Editing an antibody Fv against a corrinoid adenosyltransferase

The starting design is a 238-residue antibody Fv set against a helical face of its target, a corrinoid adenosyltransferase from candidate phyla bacteria. All structures and outcomes here are computed rather than measured.

Target sequence: MFKVYTKQGDNGFTLLPKISKKISKSDLVFEVLGTFDELGVCLGFLHTARLNDVKKVSIEVQKDLLSLGSLIISQGKISDATRKNWEKRVKELEEVIDYFQAKTDSIQSFILPGGCRESAFLHLSRVTCRRLERLVVRYIKKKKDMVFVVKYLNRLSDLLFVMARYVNKKLGFKDLIWENKA

Starting design: VH: QVQLVQSGAEVKKPGASVKVSCKASGYIFIKHNISWVRQAPGQGIEWMGWISPSFYLTNYAQKVQGRVTMTTDRSTSTAYMDLRSLRSDDTAVYYCARLPYSRSDSDDEEEYEDVWGQGTTVTVSS VL: DVVMTQSPLSLPVTLGQPASISCRSSQSLVRSNGNMLLNWFQQRPGQSPRRLIYKASNRDSGVPDRFSGSGSGTDFTLKISRVEAEDVGFYYCMQTYGLTSTFGGGTKVEIK

Predicted complex (target, then binder):
């Protein structure tokens, strides 16, 4: 079985070079919080989604994002219990990904984002989530007790991708396939 | 102690509905799915579906798709199975169960023991 | 849905002798991590089912070591090395590979 998530981003590193240090930590925290808020707003468009499972998952993810935003700005050390609870939540996201993946066709190519309205908003949310992930990686740097936030966002972007494919299939829209030239 | 306690036996006429409850105790309700199965007299076990309390997701067997609704109430740690448009072949003992499924690619996923309700006999007679 | 085929349907055994139950799936139950998502359940007369084996070969807590599971891909076996009187009942395999779970048809184990 082919799985959408790969866990390669779980450790807070990307394959991309280090980003510029021009933004101060206080300025960066405002970018992080603003992007958490922006992602939550993007997911809000799904409250009127025509598929109930998509709406329900989006609402629960919005609640998670509020909690994570609060945690990431806290000054104290994250307790082991809190970290383990969020590690479990990441596993729950993997199960939700499997739920939607099983209801879509297998695709081994890149797709062009689009289709129905819900799919477009899910793709918008996905790319916003990827930007937030990069910001969080820069913000936490080497703080190992907050790596679970990066793991969550990494899985969330995978979830949003598979949900976008799911809504297109269920609502009768086709995903457009793009073949990689490499 | 982890327990699933189901509502009592029901006698229904064809065309009616039945709603079976399953109250969970002894564990964190939202951390585990609840599965529903049934067993007609003298027959094997038939899976009906599951519900995830964590994200309110459901998945139903095709045979009952369109007639079943599974819900949960997090505040009372209770799962419900509502089966509509009853027919005589819906006569069965209905069970709820916490069935730990390892669907993750992680090898460190913890396995939990299964827990079954005591069963609820539903009789549909004309 | 994945079809699960059990054999035999009825298995009369002599106390103290081994018993073997087969289960075959219509498709592979192997996940990418190598886990085989096949379970074995026991249902004693008048009782709810109870899981004996998960992931094809792992015994649940409290399950006697006379029960063992094995198999690969699509073919799975439950063995009871020495049947005891309390082992009377029905045995079911169940796959959890897909979103829809399915049970085998069951095997009645009884003492002859």
């Amino acid at each position: 079985m082919f799985k959408v998530y790969t866990k390669q981003g779980d450790n807070g590193f990307t394959l991309l070079p280090k980003i510029s240090k021009k933004i101060s930590k206080s300025d960066l925290v405002f970018e992080v919080l603003g992007t958490f808020d922006e992602l939550g707003v993007c997911l809000g468009f799904l409250h009127t989604a025509r598929l109930n499972d998509v709406k329900k998952v989006s609402i629960e993810v919005q609640k998670d994002l509020l909690s994570l935003g609060s945690l990431i700005i806290s000054q104290g050390k994250i307790s082991d219990a809190t970290r383990k609870n969020w590690e479990k939540r990441v596993k729950e996201l993997e199960e939700v990904i499997d739920y939607f993946q099983a209801k879509t066709d297998s695709i081994q190519s890149f797709i062009l984002p689009g289709g129905c309205r819900e799919s477009a908003f899910l793709h918008l949310s996905r790319v916003t989530c990827r930007r937030l992930e990069r910001l969080v990686v820069r913000y936490i740097k080497k703080k190992k007790d907050m790596v679970f936030v990066v793991k969550y966002l990494n899985r969330l972007s995978d979830l949003l991708f598979v949900m976008a494919r799911y809504v297109n299939k269920k609502l009768g829209f086709k995903d457009l396939i793009w073949e990689n030239k490499a | 102690q982890v327990q699933l306690v189901q509502s009592g036996a029901e006698v229904k006429k064809p065309g009616a509905s039945v709603k079976v409850s399953c109250k969970a105790s002894g564990y964190i309700f939202i951390k585990h799915n609840i599965s529903w199965v049934r067993q007609a007299p003298g027959q094997g076990i038939e899976w009906m579906g599951w519900i995830s309390p964590s994200f309110y997701l459901t998945n139903y067997a095709q045979k009952v798709q369109g007639r079943v609704t599974m819900t949960t109430d997090r505040s009372t740690s209770t799962a419900y199975m509502d089966l509509r448009s009853l027919r005589s072949d819906d006569t069965a003992v209905y069970y709820c169960a916490r069935l730990p499924y390892s669907r993750s690619d992680s090898d460190d996923e913890e396995e939990y023991e299964d827990v079954w309700g005591q069963g609820t006999t539903v009789t549909v007679s004309s | 849905d994945v079809v699960m085929t059990q054999s035999p349907l009825s298995l009369p055994v002599t106390l103290g002798q081994p018993a073997s139950i087969s289960c075959r799936s219509s498709q592979s139950l192997v996940r990418s991590n190598g886990n085989m998502l096949l379970n074995w359940f026991q249902q004693r007369p008048g009782q709810s089912p109870r899981r004996l084996i998960y992931k094809a070969s792992n015994r649940d807590s409290g399950v006697p070591d006379r029960f063992s599971g094995s198999g690969s891909g699509t073919d799975f076996t439950l063995k009871i090395s020495r049947v005891e009187a309390e082992d009377v009942g029905f045995y079911y395999c169940m796959q959890t590979y897909g979103l829809t779970s399915t049970f085998g048809g069951g095997t009645k184990v009884e003492i002859k």

Numbering runs sequentially along each chain. In CDR-H2, VH F55 lies against target V57, E60, R89, E92, L93 and V96, and VH L57 against target D53, V57, V96 and Y99. VH W50 and VL L99 also meet target Y99. Polar links run from VH K31 to target N85 and E92, from VH S54 to target R89 and E92, and from framework VH R74 to target E60. Each mutant is compared with the template, the best design so far.

Problem. Judge the VH S54G mutant: does predicted binding to the target drop?

Solution. Yes, it drops. In the template, this CDR-H2 serine hydrogen bonds to target R89 and E92. Glycine removes the hydroxyl and loosens the backbone, either of which may matter here, but the mutant has no reliable pose to inspect. The template stays.

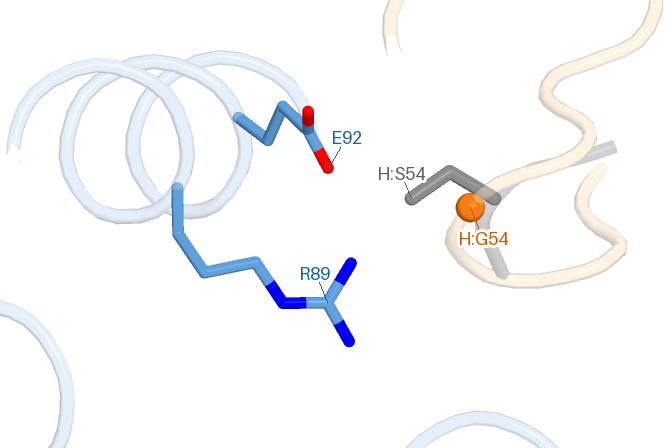
VH S54G near target R89 and E92, with the old side chain gray, the new one orange and target residues blue. Each close-up shows one of several predicted models, with close polar atoms joined by dashes; the discussion ignores those that don't recur across predictions.

Problem. Comment on whether VH Y56H favours or disfavours predicted binding.

Solution. It does neither. The CDR-H2 tyrosine rests against target K56, and histidine keeps that contact while adding target E60. Either ring seems adequate beside these charged side chains. The edit is not kept.

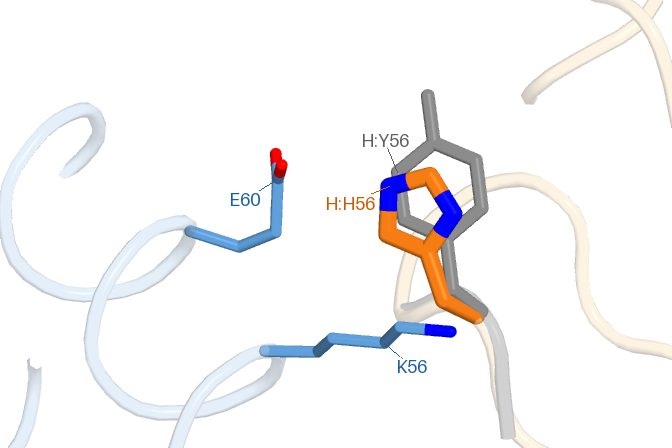
VH Y56H with target K56 and E60.

Problem. Does VH S104L reduce modelled binding?

Solution. Yes, it reduces it. The CDR-H3 serine only grazes target K91 and E94, whereas leucine lies against target D98 and hydrogen bonds to it through the backbone. The added contact does not explain the loss, though a greasy side chain may suit this charged surface poorly. Serine stays.

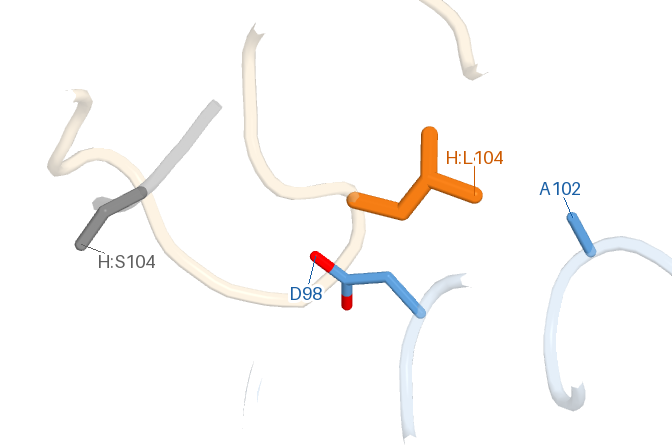
VH S104L near target D98 and A102, with the old binder laid onto the new pose.

Problem. If we make VL L99W, do we lose predicted affinity?

Solution. Yes, it falls. The CDR-L3 leucine touches target Y99, A102 and K103. Tryptophan keeps the first two and trades K103 for D98, while VH K31 loses its hydrogen bond to target N85. The bulky ring may shift the Fv's seating, and it is not kept.

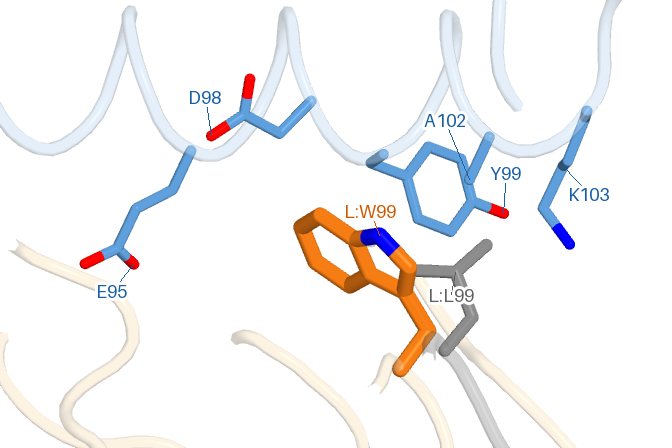
VL L99W with target D98, Y99, A102 and K103.

Problem. Judge the VH S104Y mutant: does computed binding drop?

Solution. Yes, it drops. Where serine hardly reaches the target, tyrosine presses on target E94 and D98, and VH R103 gains contact with D98 too. Again the contacts do not account for the result. Leucine and tyrosine together suggest that this position prefers a small residue, and the template is unchanged.

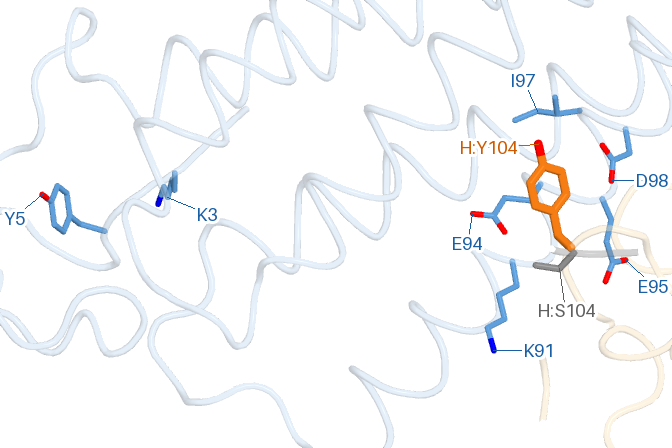
VH S104Y with target K91, E94, I97 and D98.

Problem. Comment on whether VH K31Q favours or disfavours predicted binding.

Solution. It favours binding. The CDR-H1 lysine hydrogen bonds to target N85, forms a salt bridge with target E92 and lies against target K88. Glutamine gives up those polar links but stays against K88, adding a backbone hydrogen bond to it. VH S54 also loses its hydrogen bonds to target R89 and E92. A neutral side chain may simply be more comfortable than a positive one beside K88. This mutant becomes the template.

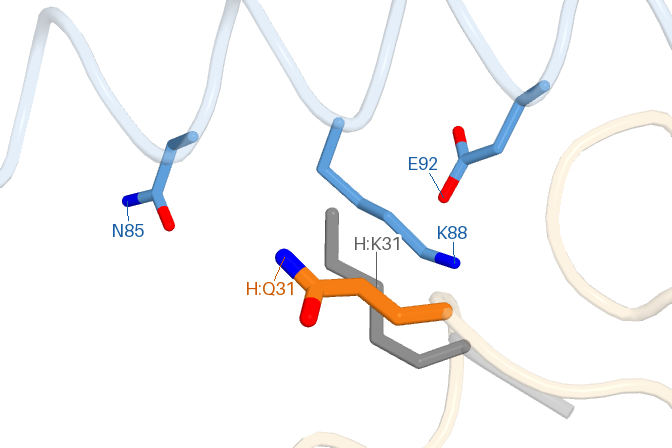
VH K31Q with target N85, K88 and E92.

Problem. Does VH L57A reduce modelled binding?

Solution. Yes, it reduces it greatly. Leucine covers target V57, V96 and Y99 and also meets target D53. Alanine is probably too short to fill this largely hydrophobic patch, and the mutant cannot be placed with confidence. Leucine stays.

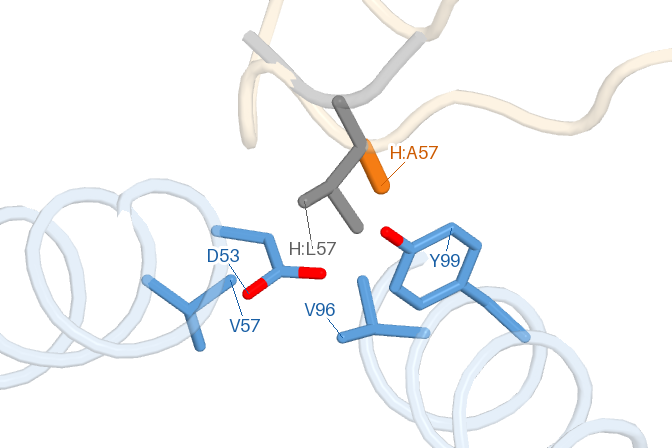
VH L57A with target D53, V57, V96 and Y99.

Problem. If we make VH I30T/E110D, do we lose predicted affinity?

Solution. No, it is kept at about the same level. At VH position 30 in CDR-H1, isoleucine and threonine both merely brush target E92. At VH position 110 in CDR-H3, neither acid makes a lasting contact. With so little changed at the interface, the template stands.

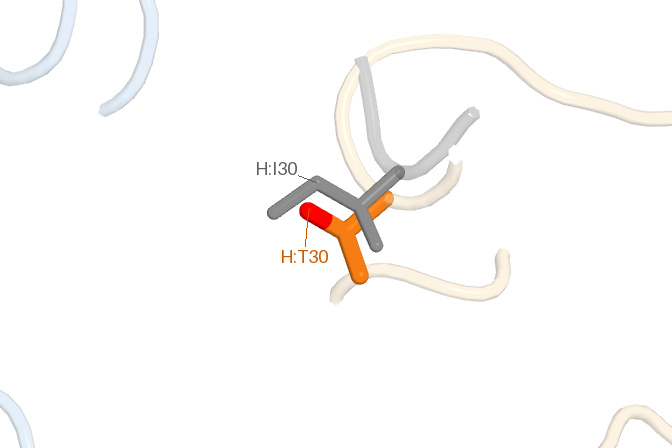
VH I30T, with no target residue close enough to be drawn.

Problem. Judge the VH Y101F mutant: does computed binding drop?

Solution. No, it holds steady. This CDR-H3 tyrosine only skims target E95, and phenylalanine has no consistent contact. The hydroxyl appears to contribute little in this template, which is retained.

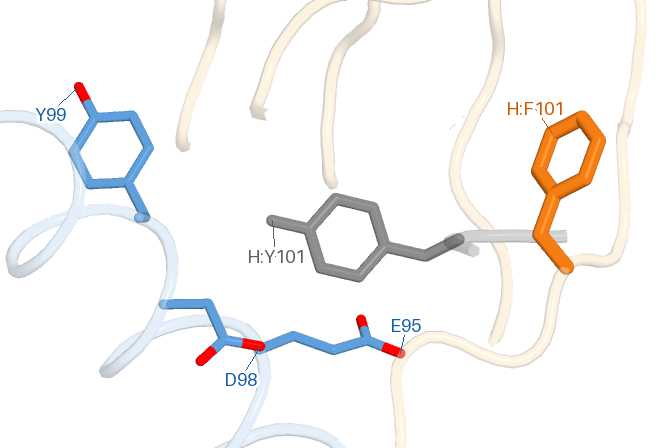
VH Y101F near target E95, D98 and Y99.

Problem. Comment on whether VH N33K/S54G favours or disfavours predicted binding.

Solution. It favours binding. In CDR-H1, asparagine scarcely reaches target E95, while the longer, positive lysine forms a salt bridge with it. VH S54 by now only grazes target E60, R89 and E92, and glycine makes a backbone hydrogen bond to R89. S54G fared worse earlier, when the serine still had hydrogen bonds to lose, so its effect may depend on context. Neither edit is tested alone on this template, and the gain belongs to the pair. Both are carried forward.

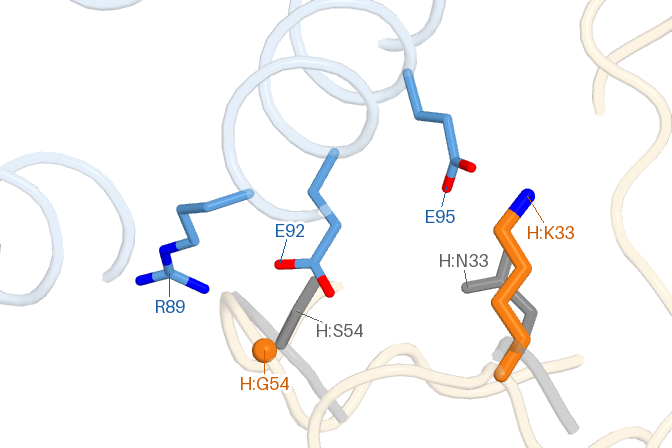
VH N33K/S54G with target R89, E92 and E95.

Problem. Does VH R103H reduce modelled binding?

Solution. No, binding holds. The CDR-H3 arginine forms salt bridges with target E94 and D98, whereas histidine makes only glancing contact with target E95 and D98. The contacts do not explain the even result, although salt bridges open to water often contribute little. The template keeps arginine.

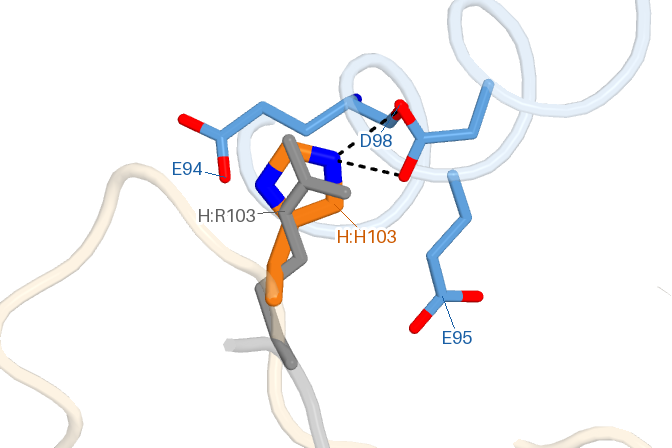
VH R103H with target E94, E95 and D98.

Problem. If we make VH F55I/L57F, do we lose predicted affinity?

Solution. Yes, it falls sharply. The original phenylalanine and leucine share the patch around target V57 and V96, and the mutant has no dependable pose. Both replacements are hydrophobic, so shape probably matters, but the loss cannot be assigned to either edit. Neither is kept.

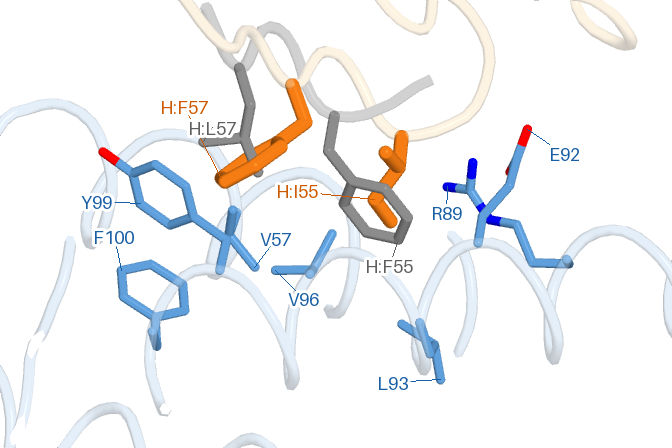
VH F55I/L57F with target V57, L93, V96 and Y99.

Problem. Judge the VH F55L mutant: does computed binding drop?

Solution. Yes, it drops steeply. Phenylalanine sits against target V57, L93 and V96, flanked by target E60, R89 and E92. With leucine, no convincing pose emerges. This single edit suggests that the site needs the broad, flat ring, so phenylalanine stays.

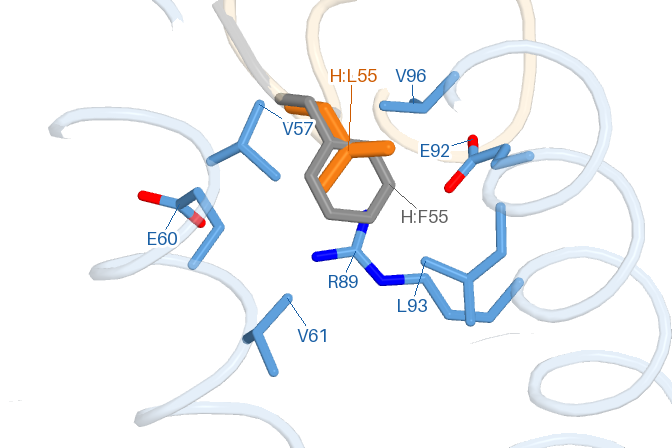
VH F55L with target V57, E60, R89, E92, L93 and V96.

Problem. Comment on whether VH Y101H favours or disfavours predicted binding.

Solution. It does neither. Tyrosine now rests on target E95, and the smaller histidine touches it only lightly. As with phenylalanine, changing the ring seems to matter little at this stage. The template is unchanged.

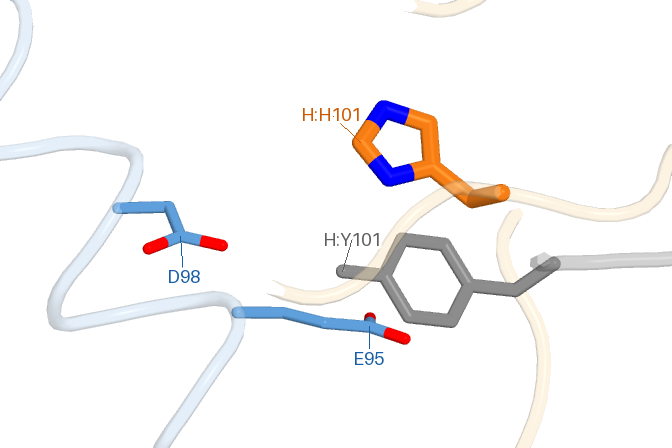
VH Y101H with target E95 and D98.

Problem. Does VH D105Y reduce modelled binding?

Solution. No, it increases it. The CDR-H3 aspartate has no stable contact. Tyrosine lies against target E94, I97, R155 and D158, hydrogen bonds to D158, and bonds to target D98 through its backbone. VH Y101 also gains hydrogen bonds to target K88 and E95, although VH R103 moves near the like-charged K88. The ring probably helps by covering I97 while offering a hydroxyl to a polar rim, and it removes a negative charge near an acidic surface. This mutant becomes the template.

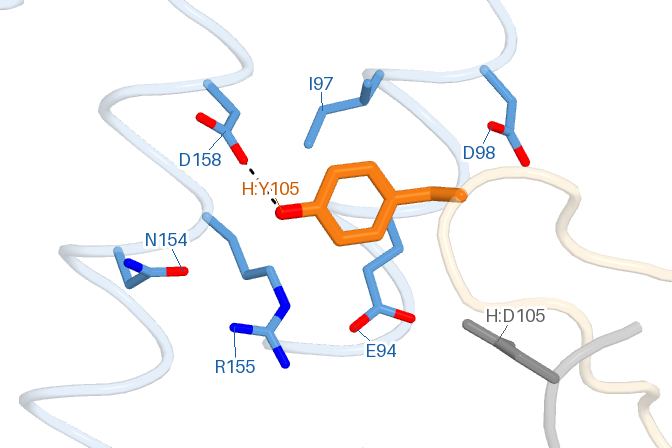
VH D105Y with target E94, I97, D98, R155 and D158, the old binder laid onto the new pose.

Problem. If we make VH R103Y, do we lose predicted affinity?

Solution. No, it stays about level. Arginine now forms salt bridges with target E94 and E95 but sits close to the positive target K88 and K91. Tyrosine hydrogen bonds to K88 and lies against K91, E94 and E95. Around it, VH Q31 loses its backbone bond to K88, VH Y101 swaps its bonds to K88 and E95 for one to target D98, VH S106 bonds to K91, and VH K33 settles against E95. The gains and losses appear to cancel, and the edit is not kept.

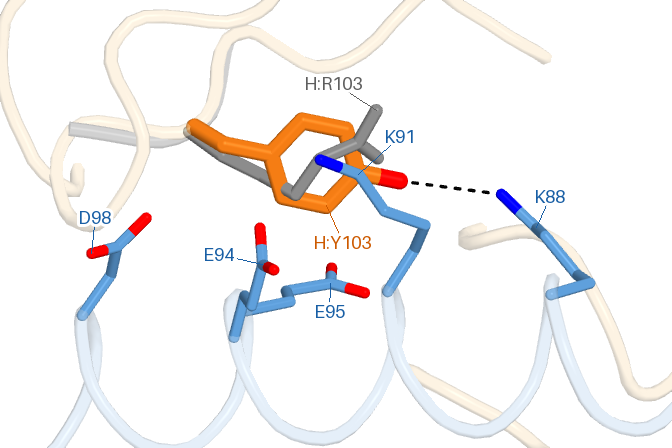
VH R103Y with target K88, K91, E94, E95 and D98.

The best design overall carries VH K31Q/N33K/S54G/D105Y. Its modelled interface is confident, and it is predicted to bind far better than the start.

Final design: VH: QVQLVQSGAEVKKPGASVKVSCKASGYIFIQHKISWVRQAPGQGIEWMGWISPGFYLTNYAQKVQGRVTMTTDRSTSTAYMDLRSLRSDDTAVYYCARLPYSRSYSDDEEEYEDVWGQGTTVTVSS VL: DVVMTQSPLSLPVTLGQPASISCRSSQSLVRSNGNMLLNWFQQRPGQSPRRLIYKASNRDSGVPDRFSGSGSGTDFTLKISRVEAEDVGFYYCMQTYGLTSTFGGGTKVEIK

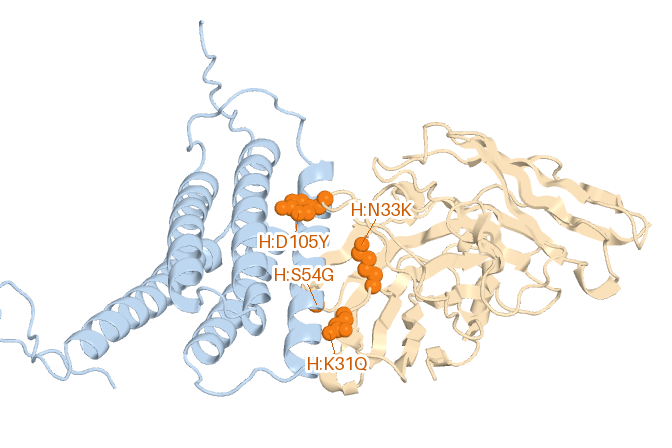
The whole final complex, with the target pale blue, the binder pale orange and the side chains that differ from the start as orange spheres.

The predictions favour a closely fitted hydrophobic centre on this target, with phenylalanine at VH 55 and leucine at VH 57 covering target V57, L93, V96 and Y99. VH W50 and VL L99 adjoin it at target Y99. They also favour tyrosine at VH 105, reaching target I97, R155 and D158, and neutral glutamine at VH 31 beside target K88. Lysine at VH 33 and glycine at VH 54 are supported only as a pair, and the lysine's salt bridge to target E95 is not among the final design's contacts. VH 56, 101 and 103 tolerate the replacements tried.

The predictions argue against shrinking or reshaping the VH 55 and 57 pair, putting a large side chain at VH 104, placing tryptophan at VL 99, or removing the VH 54 serine on its own while it still hydrogen bonds to the target. On this heavily charged surface, extra contacts alone do not ensure better predicted binding.